Q: How does a nanobody grip a surface where lysines and acidic side chains crowd together, leaving only scattered nonpolar patches? The target is KdsC, a 3-deoxy-D-manno-octulosonate 8-phosphate phosphatase from Gammaproteobacteria.

Target sequence: MGNIDSQIIKKANAVDLLIFDVDGVLTDGGIYISENGEESKRFFAQDGHGIKILQSINVEIAILSGRYSKSVEVRGKELGIKFIIQNSKDKYSDFKKNFMDKYKPENVCFVGDDIVDINLMKDAGLSITVPGANYNDVRKHADWITPRLGGFGAARDVCDLIYYAKKKNGPE

Starting nanobody: QVQLVESGGGLVQAEGSLRLSCLVSGDSLSDNKVGWYRQAPGKQREFVARIFISGYISYADSVRGRFTISKDNSKKTLYLQMGSLQPEDTAVYYCRLDRADGYWGQGTQVTVSS

Computed backbone of the complex, before any changes:
Amino acid sequence: MGNIDSQIIKKANAVDLLIFDVDGVLTDGGIYISENGEESKRFFAQDGHGIKILQSINVEIAILSGRYSKSVEVRGKELGIKFIIQNSKDKYSDFKKNFMDKYKPENVCFVGDDIVDINLMKDAGLSITVPGANYNDVRKHADWITPRLGGFGAARDVCDLIYYAKKKNGPE
Amino acid sequence: QVQLVESGGGLVQAEGSLRLSCLVSGDSLSDNKVGWYRQAPGKQREFVARIFISGYISYADSVRGRFTISKDNSKKTLYLQMGSLQPEDTAVYYCRLDRADGYWGQGTQVTVSS
């Protein structure tokens, strides 16, 4: 955290709403499908801890996923996440519909990893991706790339960044 | 290839006004967050104002109420109207497409004398 660009720290300090993509961010992108078509996902325990820490300092957490999975609903409810939006066809449209009446774009952090995330990444106050995001246009629109991979601490790295920025000397 | 050309800087007395312009070519003004930053001698570059794609406008606390950011997409130009200028506003002002690979202009010098 000590060598992060001061502009990133200022953007992180302003965050009131943190929105996560799921596949490739909260997970490693693996989708486990049984012979019966049942789907499961692997979540990372440290990410959940980071989410709870941010909730304790009044940062709202949301999930915005293009896919539907019951396991996402279960994990999100376990973590006390009020805004779990799945089966999104256009993440920027769903962001505007669900959040812009309460949250200004400058106060929003979005973490994404694929082409479908770019439109929201372009207009969030802080846009973050993960090392596993190999498409150059995704990286081009990210303010910061987490040190750890999706499903292996990337979301915790985001939570730690925001926590650090809010505990340090407050406003820019 | 993106080019950002700032203009409109100069020397002005305290409480005066200036209007900065930034001509954007090689990318779309309407498809990007766009903003102004400034750098005073010996200091780090700091945020001044930003227009989000949604049209939402954000200002640094130090300039809120005195500066107005605007854009004209048909002229591909970003503006910064600066009023009630003070010596501490002295800096090189830069426009930027506000993204990680964002391009900086060469800047325009604003000097506010007491």

A: It has to bury surface without stranding charges. Every complex described here is a model, and every outcome a prediction rather than a measurement. Numbering runs sequentially along each chain, not by an antibody scheme. Swapped residues are the binder's, and the partners they touch are the target's.

Q: In CDR2, Ser58 hydrogen-bonds to Glu106. Is S58G a favourable swap?

A: It is predicted to be neutral, so the starting design remains the running best. Glycine only grazes Glu106, while the binder's Ala100 picks up contact with Lys140. The serine's bond seems dispensable.

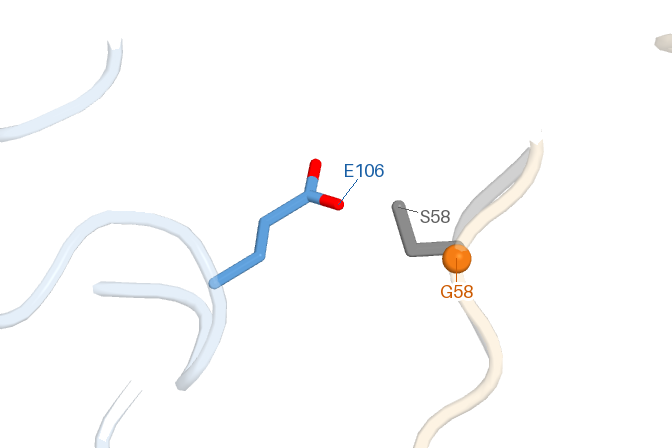
S58G beside target Glu106, with the old side chain gray, the new one orange and target residues blue. Here and below, any dashes link polar atoms that lie close in one sampled model; the text follows the consensus of the predictions, so the two can differ.

Q: Tyr56, also in CDR2, lies against Lys104, Pro105 and Glu106, and hydrogen-bonds to that glutamate. How would you classify Y56F?

A: Neutral for predicted affinity, and it is not kept. Phenylalanine loses the bond but touches all three residues, suggesting that the hydroxyl adds little.

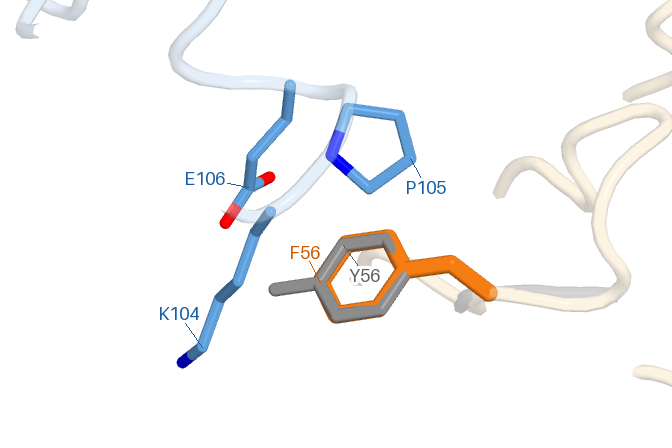
Y56F with target Lys104, Pro105 and Glu106.

Q: Phe52 of CDR2 rests on Pro105, Glu106, Asp123 and Gly125. Does F52G improve binding, or is it a liability?

A: It is a severe predicted liability, and is dropped. No reliable bound arrangement emerges. The ring probably anchors the loop by bridging two stretches of target chain, which glycine cannot do.

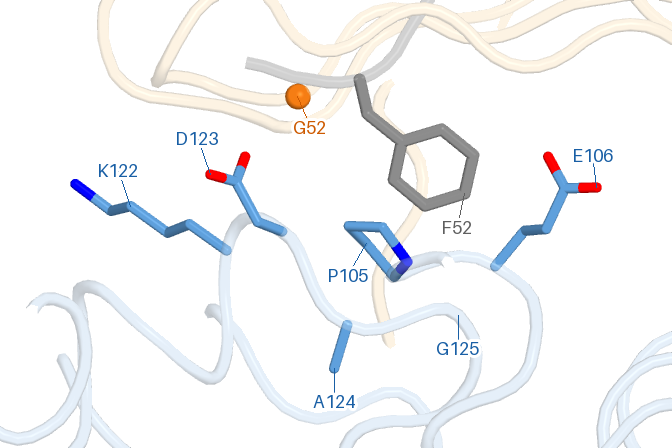
F52G with target Pro105, Glu106 and the stretch from Lys122 to Gly125.

Q: Back at Ser58 and its bond to Glu106, what does S58D do to recognition?

A: Predicted recognition suffers, so serine stays. Aspartate presses a negative charge against Glu106. Since glycine is tolerated, repulsion is a likelier cause than the missing bond.

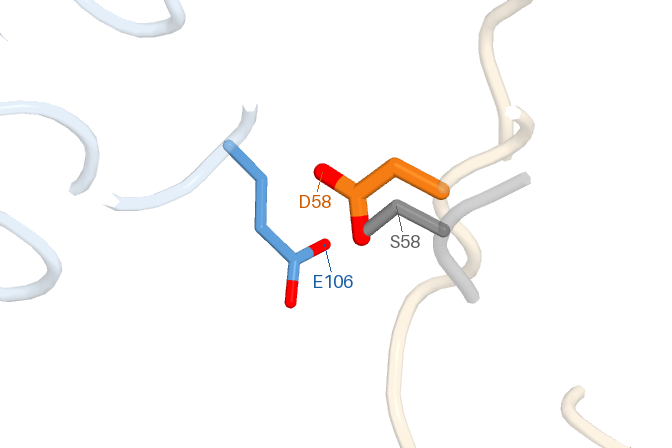
S58D beside target Glu106.

Q: Y56E replaces the ring lying along Lys104, Pro105 and Glu106 with an acid. Does it hold the target more tightly?

A: Seemingly not; the modelled grip stays similar, and the running best stands. Glutamate still touches Lys104 and Pro105, though not Glu106. The binder's Ser54 loses a hydrogen bond to Asp123, and its Ala100 shifts from Ala142 to Lys140. A ring is apparently not essential here.

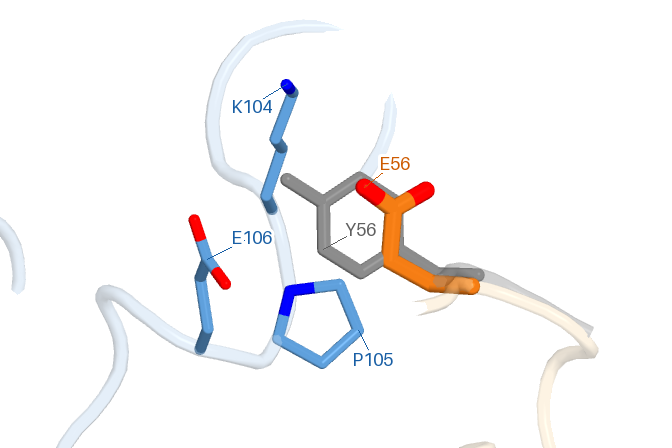
Y56E with target Lys104, Pro105 and Glu106.

Q: In CDR3, Asp98 forms a salt bridge with Lys11. Is D98W favourable?

A: No, the prediction is strongly unfavourable, and the swap is discarded. The complex cannot be modelled with confidence, so the cause could be the lost charge pair, the bulk of tryptophan, or both.

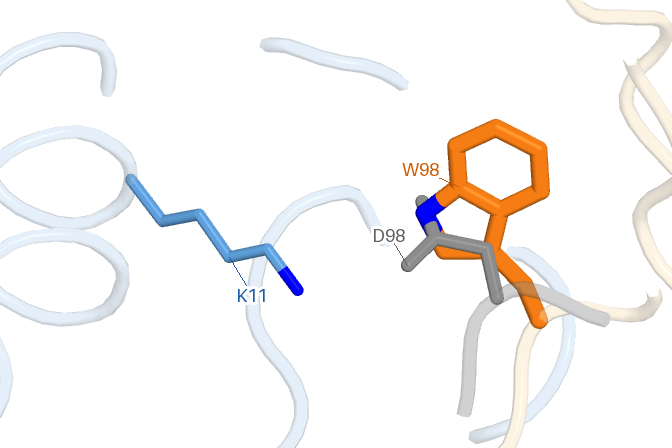
D98W near target Lys11.

Q: Ile53 in CDR2 sits against Lys122 and Asp123, with its backbone hydrogen-bonded to Asp123. Where does I53V fall: affinity-enhancing, affinity-reducing or neutral?

A: It is predicted to enhance affinity, and becomes the running best. Valine keeps the backbone bond and the Lys122 contact but no longer packs against Asp123. The binder's Asp31 also loses a backbone bond to Lys122, and its Ala100 stops packing against Ala142. These losses do not explain the gain, though a smaller side chain may let the loop settle more easily.

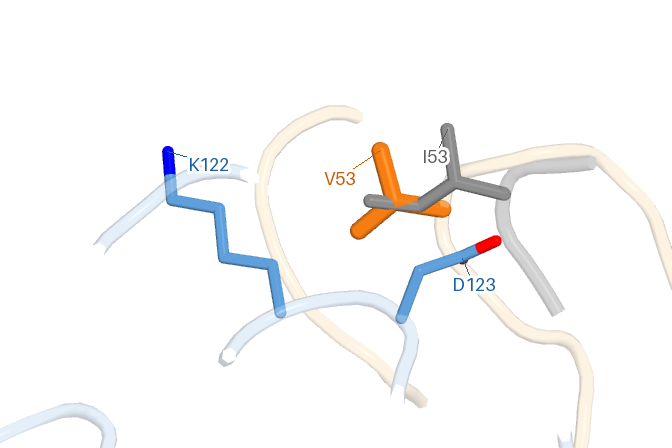
I53V with target Lys122 and Asp123.

Q: With Val53 in place, Phe52 covers Pro105, Glu106, Asp123, Ala124 and Gly125. Is F52D an improvement or a liability?

A: A major liability in the prediction, and it is not kept. Again no trustworthy complex emerges. Aspartate removes the ring and would put a negative charge between two target acids, probably a poor fit on both counts.

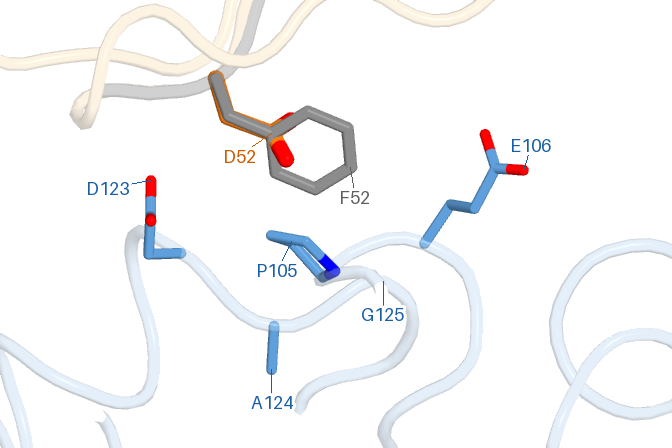
F52D laid onto the earlier design's pose, with target Pro105, Glu106, Asp123, Ala124 and Gly125.

Q: Arg99 in CDR3 leans on Lys140, although both are positive. How does R99D affect recognition?

A: Modelled recognition suffers, and arginine stays. Aspartate leaves Lys140 to touch and hydrogen-bond with His141. Among other shifts, the binder's Asn32 gains a bond to Lys122, while its Lys33 loses contact with Lys122 and a salt bridge to Asp143. Arginine's packing may be worth more than its repulsion costs.

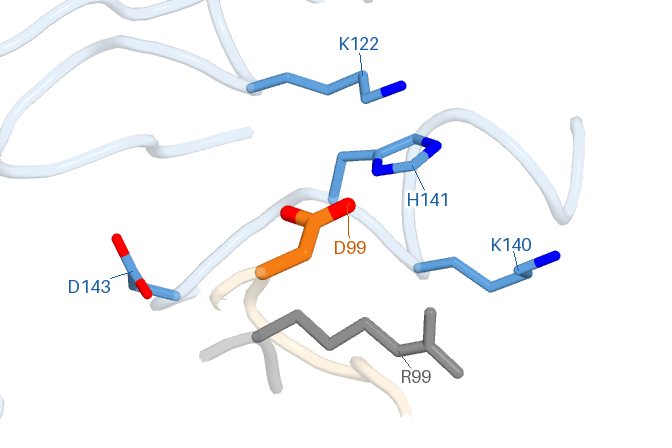
R99D with target Lys122, Lys140, His141 and Asp143.

Q: In the running best, Tyr56 still lies along Lys104, Pro105 and Glu106. Does Y56K tighten the hold?

A: Seemingly not; the predicted grip loosens, so tyrosine remains. Lysine touches Pro105 and the target's Met100, abandoning Lys104 and Glu106. Both tolerated swaps at this position keep the Lys104 contact, so its loss may matter.

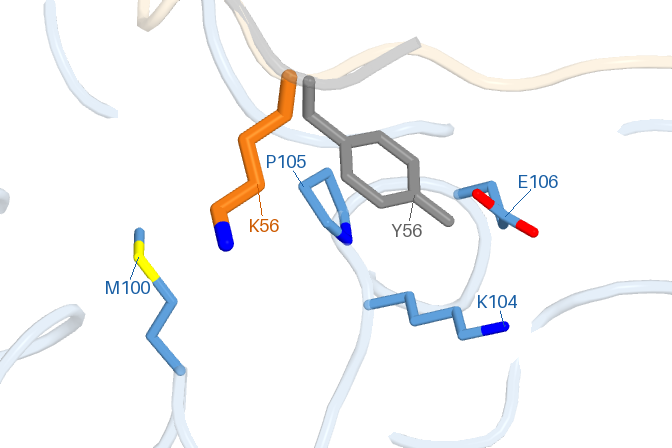
Y56K with target Met100, Lys104, Pro105 and Glu106.

Q: Is R99E, which puts a longer acid where arginine meets Lys140, a favourable change?

A: No, it is computed to be unfavourable and is set aside. Glutamate finds no lasting partner, although the binder's Asp31 regains its backbone bond to Lys122. An opposite charge nearby evidently does not guarantee a salt bridge.

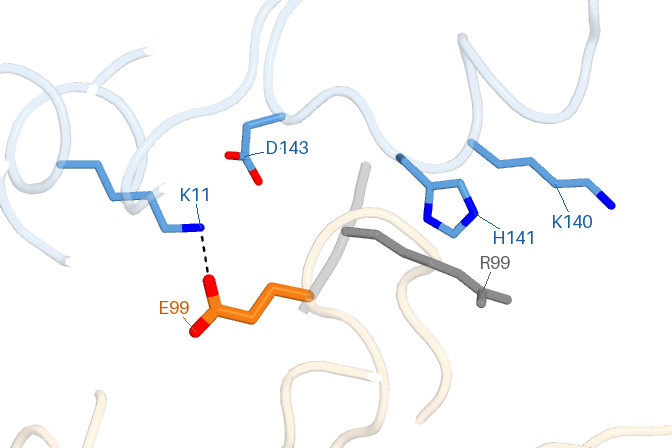
R99E with target Lys11, Lys140, His141 and Asp143.

Q: Asp27 in CDR1 forms a salt bridge with Lys140 in the running best. How would you class D27E?

A: As neutral for predicted affinity, so aspartate is retained. Glutamate makes the same bridge, and the flexible lysine probably accommodates either length.

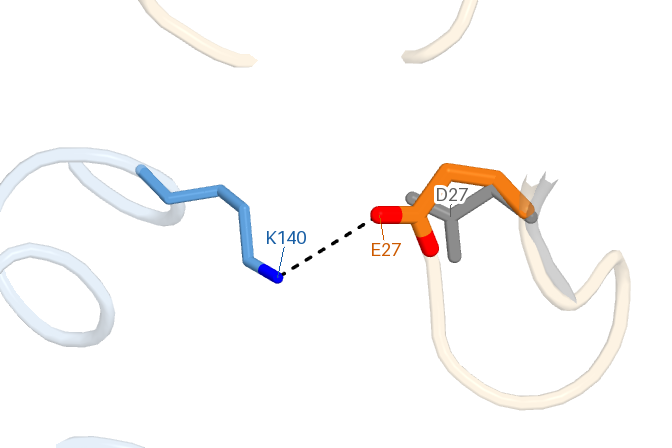
D27E with target Lys140.

Q: Y56M offers an uncharged, flexible chain in place of the ring against Lys104, Pro105 and Glu106. Does it help binding or hinder it?

A: It is a predicted liability and is dropped. Like lysine, methionine ends up against Pro105 and the target's Met100. That points to the shared drift away from Lys104, rather than positive charge alone, as the likely problem.

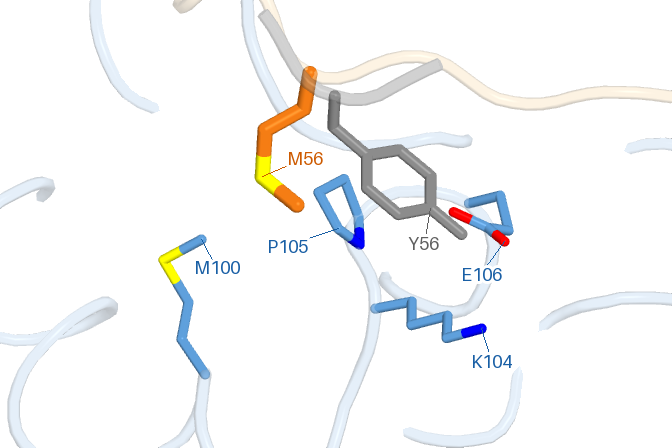
Y56M with target Met100, Lys104, Pro105 and Glu106.

Q: The binder's Ala100, in CDR3, touches Asp143 and makes a backbone-to-backbone hydrogen bond with Ala142. What is the effect of A100Y on recognition?

A: Predicted recognition improves, and this design, carrying Val53 too, becomes the running best. Tyrosine preserves both contacts and extends onto Trp144 and Ile145. The ring probably covers nonpolar surface beyond alanine's reach, enough to outweigh the binder's Arg96 now lying near the like-charged Lys11.

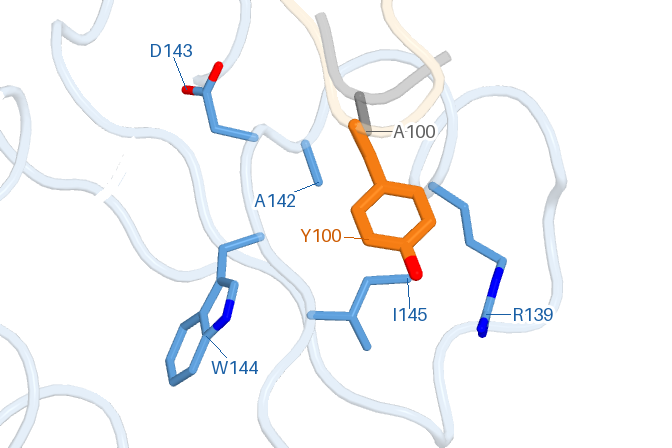
A100Y with target Arg139, Ala142, Asp143, Trp144 and Ile145.

Q: Ser54 in CDR2 hydrogen-bonds to Asp123 through both backbone and side chain. Does the S54N variant hold on more tightly?

A: Seemingly not; its computed grip loosens, and serine stays. Asparagine keeps the backbone bond and still touches Asp123, but its side chain bonds to Tyr92 instead. The compact hydroxyl may simply fit better, since the lost bond alone is a doubtful explanation: it also disappears in the neutral Y56E variant.

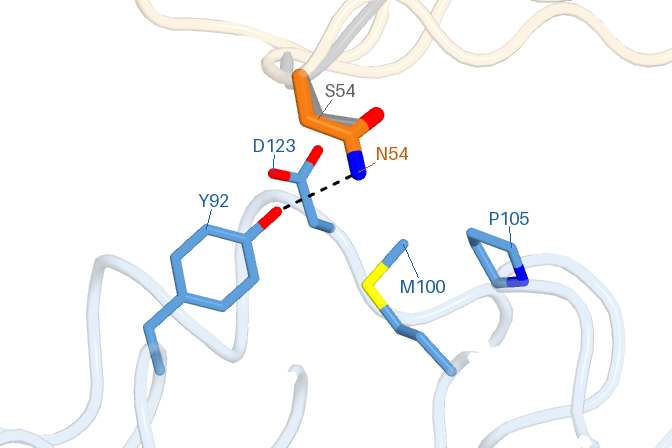
S54N with target Tyr92, Met100, Pro105 and Asp123.

Q: Phe52 spans Pro105, Glu106 and Asp123 through Gly125. Is F52H favourable?

A: No, it is predicted to be unfavourable and is not adopted, though the cost is milder than with glycine or aspartate. Histidine touches Pro105 and Asp123 and bonds to the latter's backbone, but gives up Glu106, Ala124 and Gly125. A smaller, polar ring seems to do only part of the job.

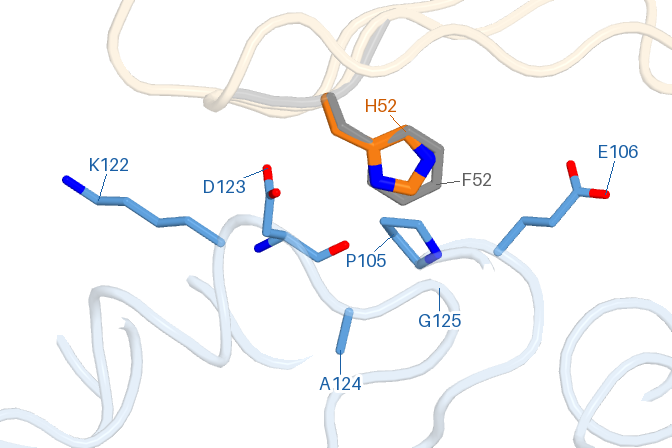
F52H with target Pro105, Glu106 and the stretch from Lys122 to Gly125.

Q: Arg99 now rests on both Lys140 and His141. How would you classify R99K, which keeps the charge?

A: Affinity-reducing, by prediction, so arginine remains. Lysine touches only Lys140. With both acids also faring worse, arginine's reach and broad, flat tip probably matter more than its charge.

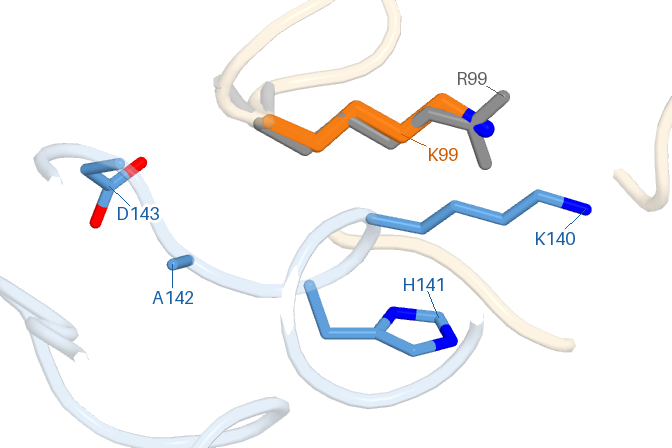
R99K with target Lys140, His141, Ala142 and Asp143.

Q: Which design comes out best overall?

A: The one carrying I53V and A100Y. It is predicted to bind far better than the start, with moderate confidence in the modelled interface.

Final nanobody: QVQLVESGGGLVQAEGSLRLSCLVSGDSLSDNKVGWYRQAPGKQREFVARIFVSGYISYADSVRGRFTISKDNSKKTLYLQMGSLQPEDTAVYYCRLDRYDGYWGQGTQVTVSS

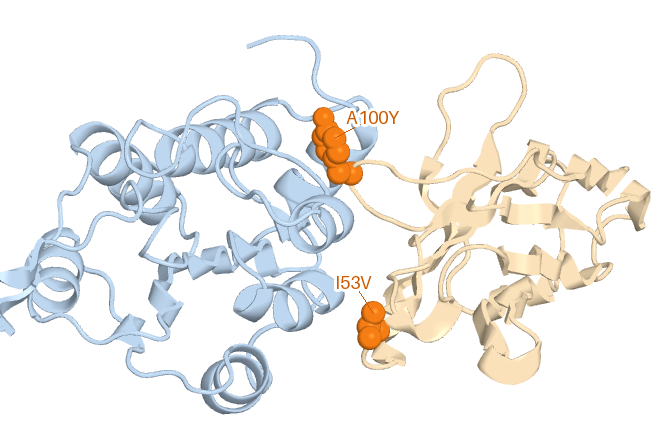
The final complex, with the target pale blue, the binder pale orange and the changed side chains as orange spheres.

Q: What does this target want from a binder?

A: The predictions favour two well-placed aromatic rings: Phe52 across the patch from Pro105 to Gly125, and Tyr100 reaching Trp144 and Ile145. Around Asp123 they favour compact side chains, Val53 and Ser54. Arg99 suits Lys140 and His141 better than lysine or either acid. Binder position 56 accepts tyrosine, phenylalanine or glutamate, all of which reach Lys104, and either acid serves at position 27.

They argue against shrinking Phe52 or making it polar, placing aspartate at 58 beside Glu106, putting lysine or methionine at 56, and replacing Asp98 with tryptophan. Even on this highly charged surface, the modelled gains come from the fit of uncharged side chains.